# Substitutions in a nanobody against a DUF1292 domain-containing protein

The target was a DUF1292 domain-containing protein from Paenibacillaceae.

Target sequence: MILLVEILEASMVYSKEDGHVGKVAFAVENHKQPYEIMLFSKKGKEWSYSLNFLNEPGGEEDIEAVEELLEDDDIYDQLIEAAKSKLQKEA

Starting nanobody, numbered sequentially along the chain: EVQLVESGGGLVQPGGSLTLSCAASGSLSDFVFPAWYRQAPGKKRELVAGIVSESFKNYADSVKGRFTISRDNAKNSVYLQMNSLRAEDTAVYYCAVLRPDERGPDHWGQGTLVTVSS

All structures and changes in binding described here were computed, and none was tested by experiment.

## CDR3 and its neighbouring loops on the target's strands

The first candidate changed E to Y at position 102, in CDR3. Versus the parent, meaning the best design so far, it was predicted to bind about equally well and was not kept. Both residues hydrogen-bonded to target S48 through the backbone, which suggested that the side chain mattered little.

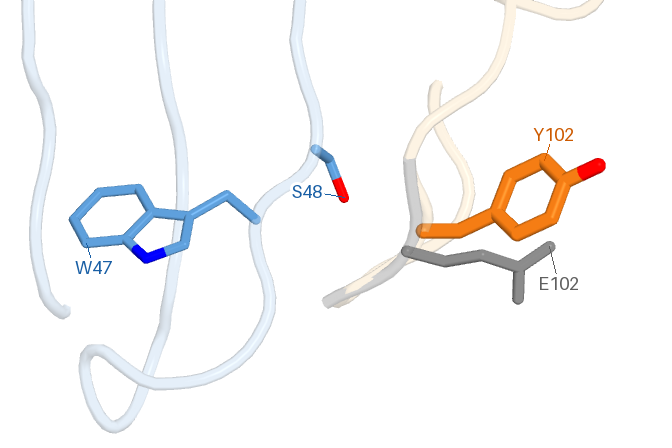
E to Y at position 102 beside target W47 and S48, with the old side chain gray, the new one orange and target residues blue. In every panel, a dashed line is a polar contact in that particular model; the discussion ignores those that don't recur across predictions.

The next candidate combined V to S at position 52, N to L at 58, L to F at 98 and E to M at 102. The predicted outcome was a large loss of binding. In the parent, V52 rested against target D18 and V21, and L98 against target F40 and Y49. The candidate could not be placed reliably, so its contacts offered no explanation.

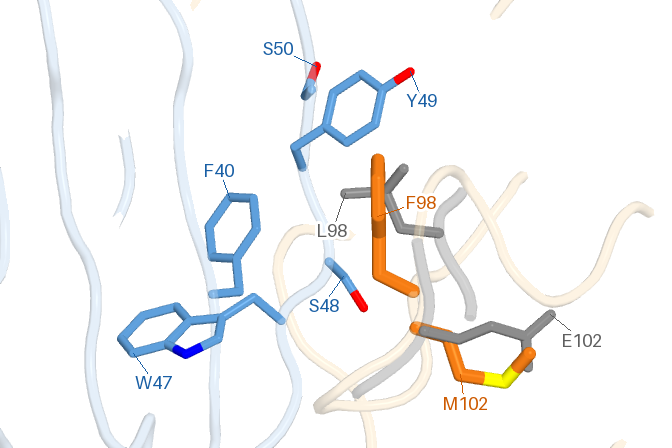
L to F at position 98 and E to M at 102, with target F40 and W47 to S50.

With D to G at position 101 and E to G at 102, the nanobody was modelled as a weaker binder than the parent. Both glycines kept backbone bonds to target S48, and G102 added one to target Y49. However, D101's hydrogen bond to the target K42 backbone and its packing against target E46 disappeared. Adjacent glycines may also have loosened the loop.

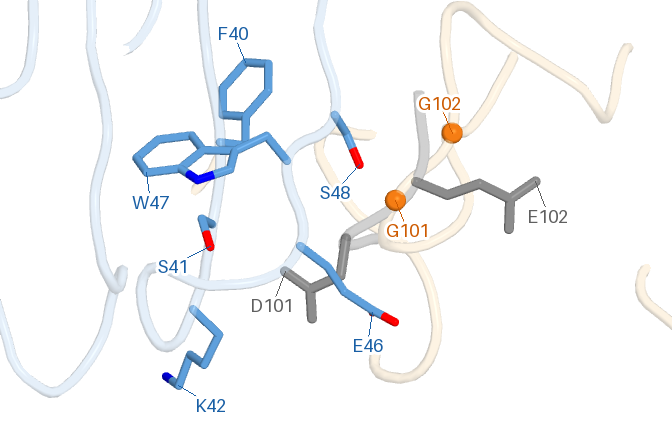
D to G at position 101 and E to G at 102, near target K42, E46 and S48.

For F to M at position 33, N to I at 58 and G to F at 104, predicted affinity fell sharply. The parent's F33, in CDR1, lay against target M38, F40 and S50. Removing a ring from this largely nonpolar patch may have hurt, but no dependable pose emerged to show it.

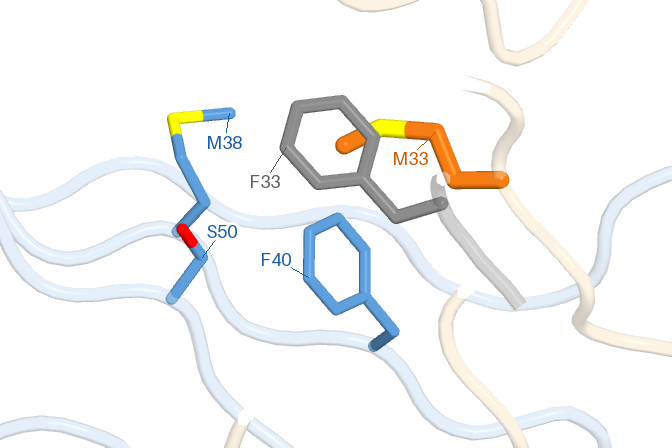
F to M at position 33, with target M38, F40 and S50.

Another candidate carried S to Y at position 53, N to Q at 58 and R to Y at 103; computed affinity decreased relative to the parent. In CDR2, Y53 traded a hydrogen bond to target D18 for broader packing and a bond to the target K42 backbone, while Q58 bonded to target K23. R103 had formed a salt bridge with target D73, bonded to the backbones of target W47 and L70, and lain against target Y49 and Y76. Tyrosine kept only the Y49 contact, a loss that plausibly outweighed the CDR2 gains.

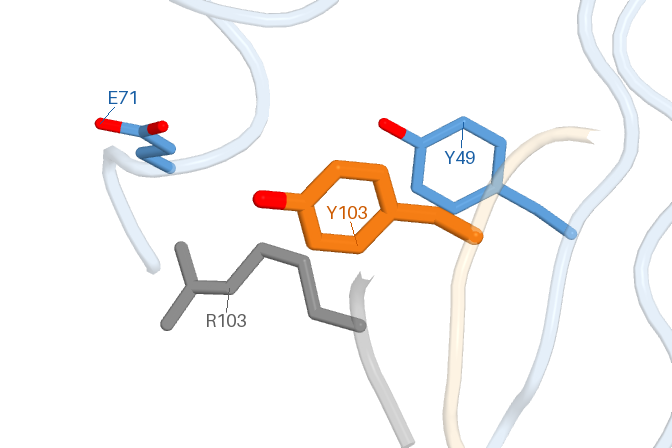
R to Y at position 103 near target Y49 and E71, with the parent superposed on the new pose.

Per the model, F to Y at position 33 with R to E at 99 probably enhanced recognition of the target, and this candidate became the parent. Y33 kept an aromatic ring on target M38, F40 and S50, and E99 kept the backbone bond to target S48. Nearby, binder D101 gained packing against target K42 and binder E102 a backbone bond with target W47. CDR3 may have seated better, though neither substitution was tested alone.

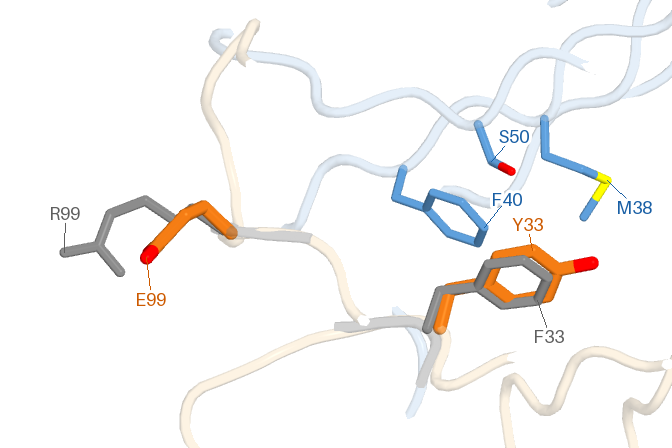
F to Y at position 33 and R to E at 99, with target M38, F40 and S50.

Versus this parent, a candidate with Y to M at position 33, E to D at 102 and R to H at 103 was predicted to be much the weaker binder. M33 no longer reached target S50, and D102 bonded to the backbone of target Y49 in place of W47 and S48. H103, shorter than arginine and mostly neutral, touched only target Y49 and lost the salt bridge to target D73.

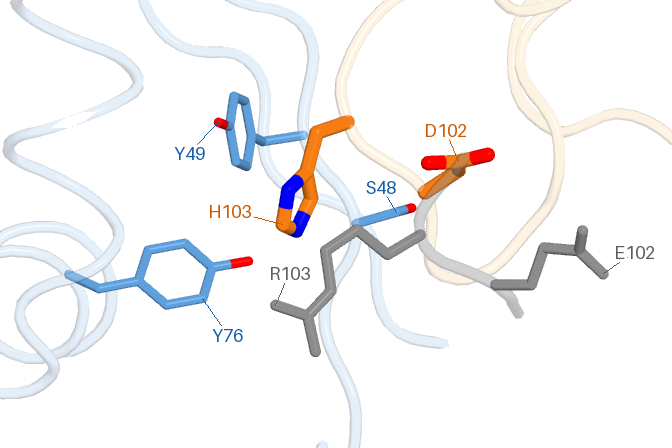
R to H at position 103 and E to D at 102 near target S48, Y49 and Y76, with the parent superposed on the new pose.

The computed outcome of V to R at position 52, E to Q at 99, D to H at 101 and R to L at 103 was a large loss of binding. No trustworthy complex was obtained, leaving the cause uncertain. Leucine could not have replaced R103's salt bridge, and arginine may have fitted poorly where V52 had met target V21.

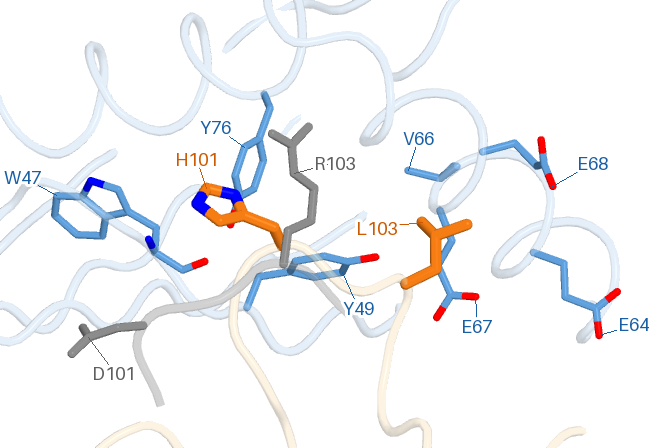
R to L at position 103 and D to H at 101, superposed on the parent's pose near target W47, Y49, E67 and Y76.

The candidate with L to I at position 98 and D to K at 101 was expected to bind more weakly than the parent. The β-branched I98 touched target S50 instead of F40 and Y49. K101 formed a salt bridge with target E46 but left target K42, and CDR3 backbone bonds shifted from target W47 to Y49. The new charge pair apparently did not compensate for the other changes.

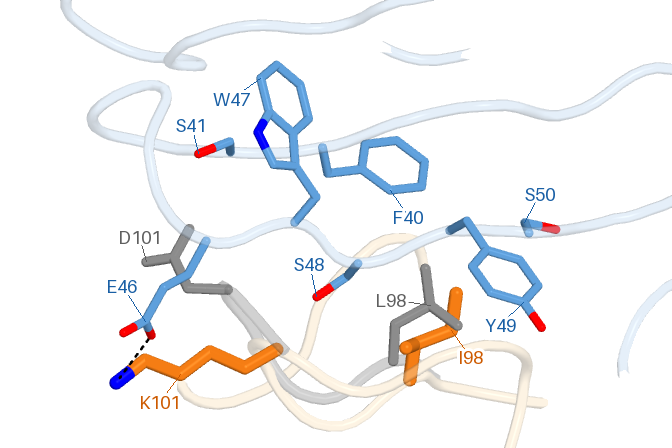
D to K at position 101 and L to I at 98, with target F40, E46, Y49 and S50.

## The C-terminal side of CDR3

Predicted affinity for P to I at position 105 went up, and the substitution was carried forward. Neither residue touched the target consistently and no contacts were gained elsewhere, so the interface did not explain the result. Removing proline's backbone constraint may have let the loop settle more favourably.

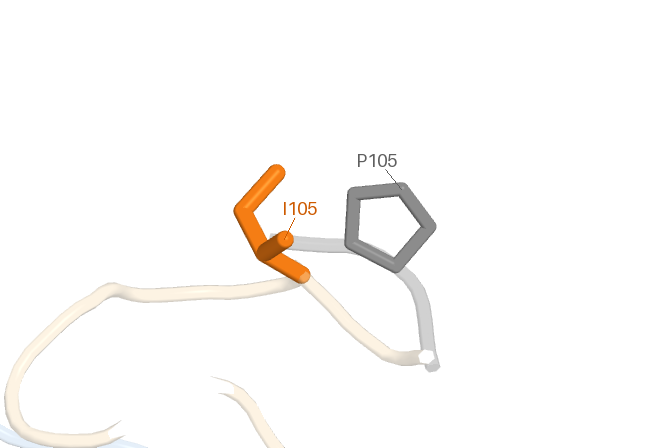
P to I at position 105, with no target residue near enough to draw.

D to G at position 101 was then paired with D to S at 106; modelled affinity decreased greatly relative to the parent. Position 106 made no lasting contact in either form. G101 gave up the contacts with target K42 and E46, and binder R103 lost bonds to the backbones of target W47 and E71. In this parent, D101 may have helped hold the loop in place.

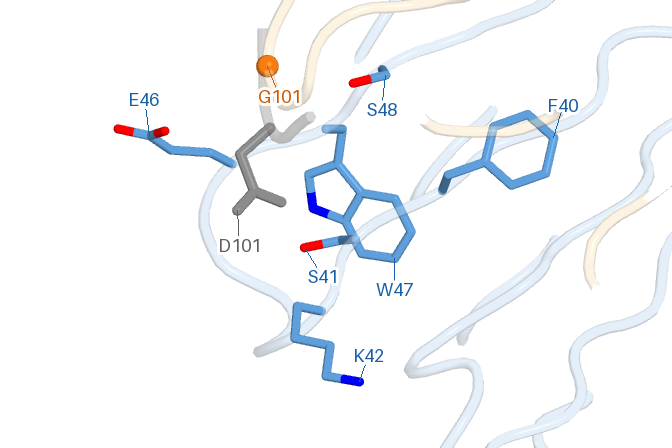
D to G at position 101, with target K42, E46, W47 and S48.

## CDR2 at target V21, and CDR3 along target S48 to S50

According to the model, P to M at position 34, F to Y at 56 and E to D at 102 together probably improved recognition, and all three were kept. Position 34 had no stable target contact before or after. Y56 covered target V13, V21 and M38, where F56 had met only V21. Binder D102 and G104 now paired with the backbone of target Y49, while binder E99 and D101 lost their bonds to target S48. The wider packing and new pairing may have outweighed one drawback: D101's negative charge now lay close to that of target E46.

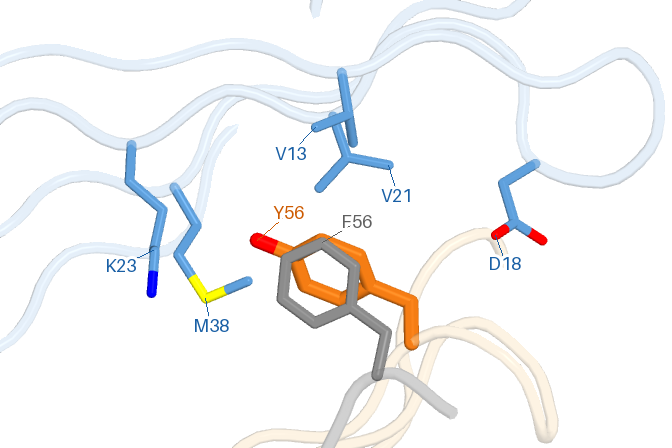
F to Y at position 56, with target V13, V21 and M38.

Against the new parent, the candidate with V to Y at position 52, D to S at 101 and D to L at 102 was predicted to be far weaker. Y52 added a bond to the target D18 backbone, and S101 removed the like-charge pairing. However, binder positions 102 and 104 both lost their backbone bonds to target Y49, and binder Y56 left target M38. These losses may have dominated.

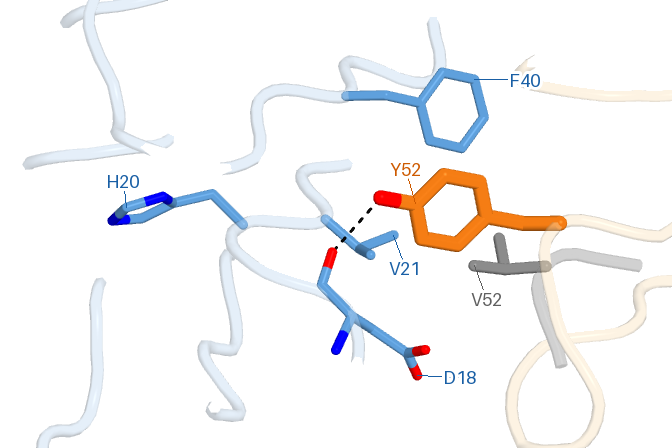
V to Y at position 52, with target D18, V21 and F40.

The modelled outcome of L to K at position 98 was a large loss of binding. Lysine kept leucine's packing against target F40, S48 and Y49 and added a bond to the Y49 backbone. Binder D102 and G104 lost their pairing with that residue, and I105 lost the contact it had by then made with target S50. Burying a charge beside aromatic rings without an acidic partner was a likely cost.

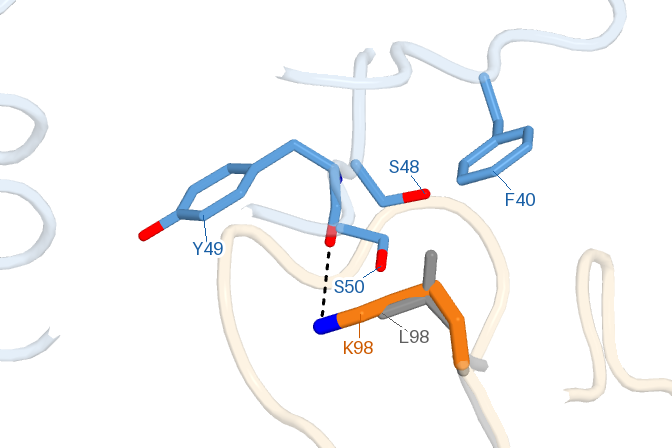
L to K at position 98, with target F40, S48, Y49 and S50.

With L to W at position 98, the nanobody was about level with the parent in predicted binding, and leucine stayed. Tryptophan bonded to the target Y49 backbone and lay against target S50, giving up leucine's packing. Binder D102, G104 and I105 lost the same contacts as with lysine, so those losses alone could not explain lysine's result. An uncharged ring was apparently easier to accommodate, perhaps helped by binder R103 regaining its backbone bond with target W47.

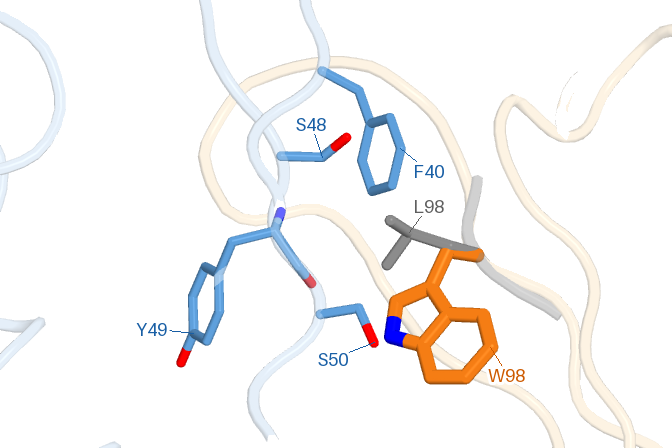
L to W at position 98, with target F40, S48, Y49 and S50.

For S to D at position 29, E to P at 99, D to G at 101 and D to H at 106, predicted affinity rose, and the candidate became the parent. P99 and G101 both restored backbone bonds to target S48. D29 made no persistent contact, and H106 only grazed target E67. Glycine at 101 had appeared in two weaker candidates, but here it replaced an aspartate that had already lost its bond to target K42 and faced target E46. Removing three acidic residues from CDR3 may have suited this acidic target, although no substitution was isolated.

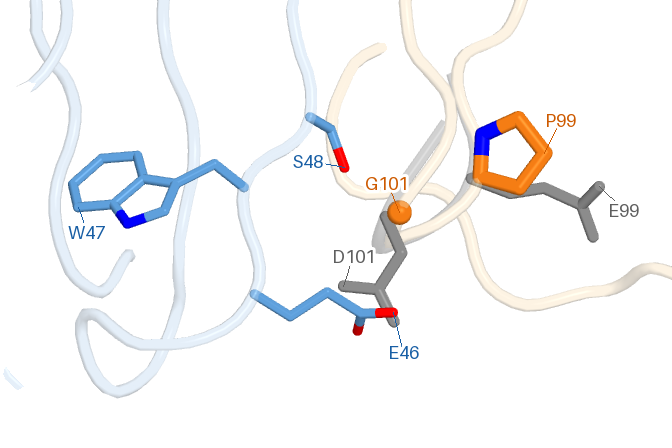
D to G at position 101 and E to P at 99, with target E46, W47 and S48.

Per the model, S to H at position 53 with I to R at 105 probably impaired recognition severely. H53 touched target D18 without serine's hydrogen bond, although binder S55 and Y56 gained bonds to it. R105 left target S50 and only brushed target E67, and binder D102 lost its pairing with target Y49. Either substitution could have been responsible.

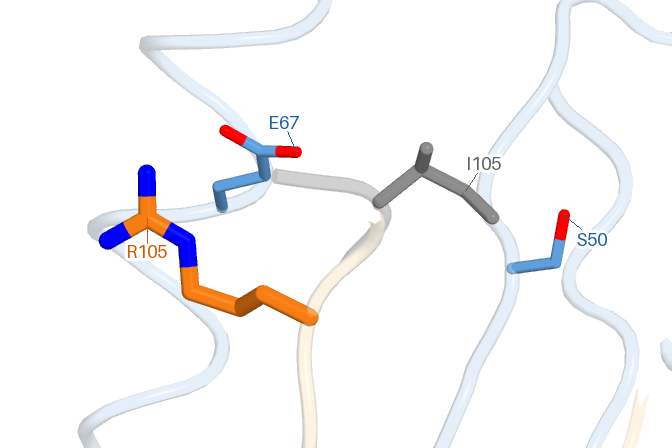
I to R at position 105, with target S50 and E67.

Versus the parent, D to S at position 102 gave a binder predicted to be about equally good, and it was not adopted. Serine kept the backbone pairing with target Y49 and added a backbone bond to target S48, again suggesting that this position worked through its main chain.

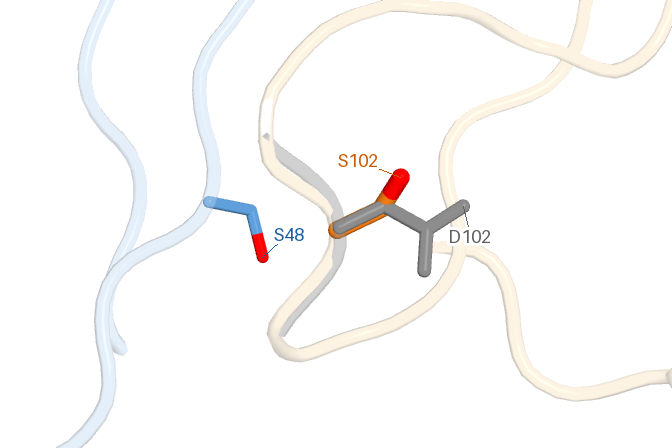
D to S at position 102, with target S48.

## The interface as a whole

The best design carried S to D at position 29, F to Y at 33, P to M at 34, F to Y at 56, R to P at 99 (by way of E), D to G at 101, E to D at 102, P to I at 105 and D to H at 106. It was predicted to bind far better than the starting nanobody, and its interface was modelled with confidence.

Final sequence: EVQLVESGGGLVQPGGSLTLSCAASGSLDDFVYMAWYRQAPGKKRELVAGIVSESYKNYADSVKGRFTISRDNAKNSVYLQMNSLRAEDTAVYYCAVLPPGDRGIHHWGQGTLVTVSS

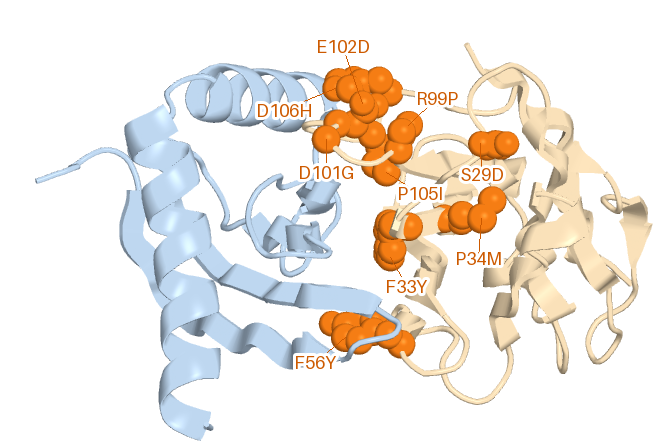
The final complex, with the target pale blue, the binder pale orange and side chains that differ from the start as orange spheres.

The predictions favoured a CDR3 whose backbone bonded along target S48 and Y49, here through positions 99, 101, 102 and 104. Position 102 tolerated tyrosine or serine in place of an acid. Position 98 suited an uncharged, hydrophobic residue, leucine or tryptophan, and isoleucine was preferred to proline at 105. Binder R103 bridged to target D73 and lay against target Y49 and Y76. Every candidate lacking it fared worse, though each also carried other substitutions.

Outside CDR3, the favoured designs placed aromatic rings at position 33, on target M38, F40 and S50, and at 56, on target V13, V21 and M38. They kept the small V52 and S53 beside target D18. The framework also contributed, though these positions were never varied: binder Y37 and L47 met target N52, and binder R45 formed a salt bridge with target E60.

The predictions argued against lysine at position 98 and, less directly, against methionine at 33, arginine at 105, and an acid at 101 once it faced target E46 without a compensating bond. A new hydrogen bond or salt bridge was generally not enough when it came with disturbed packing or backbone pairing in CDR3.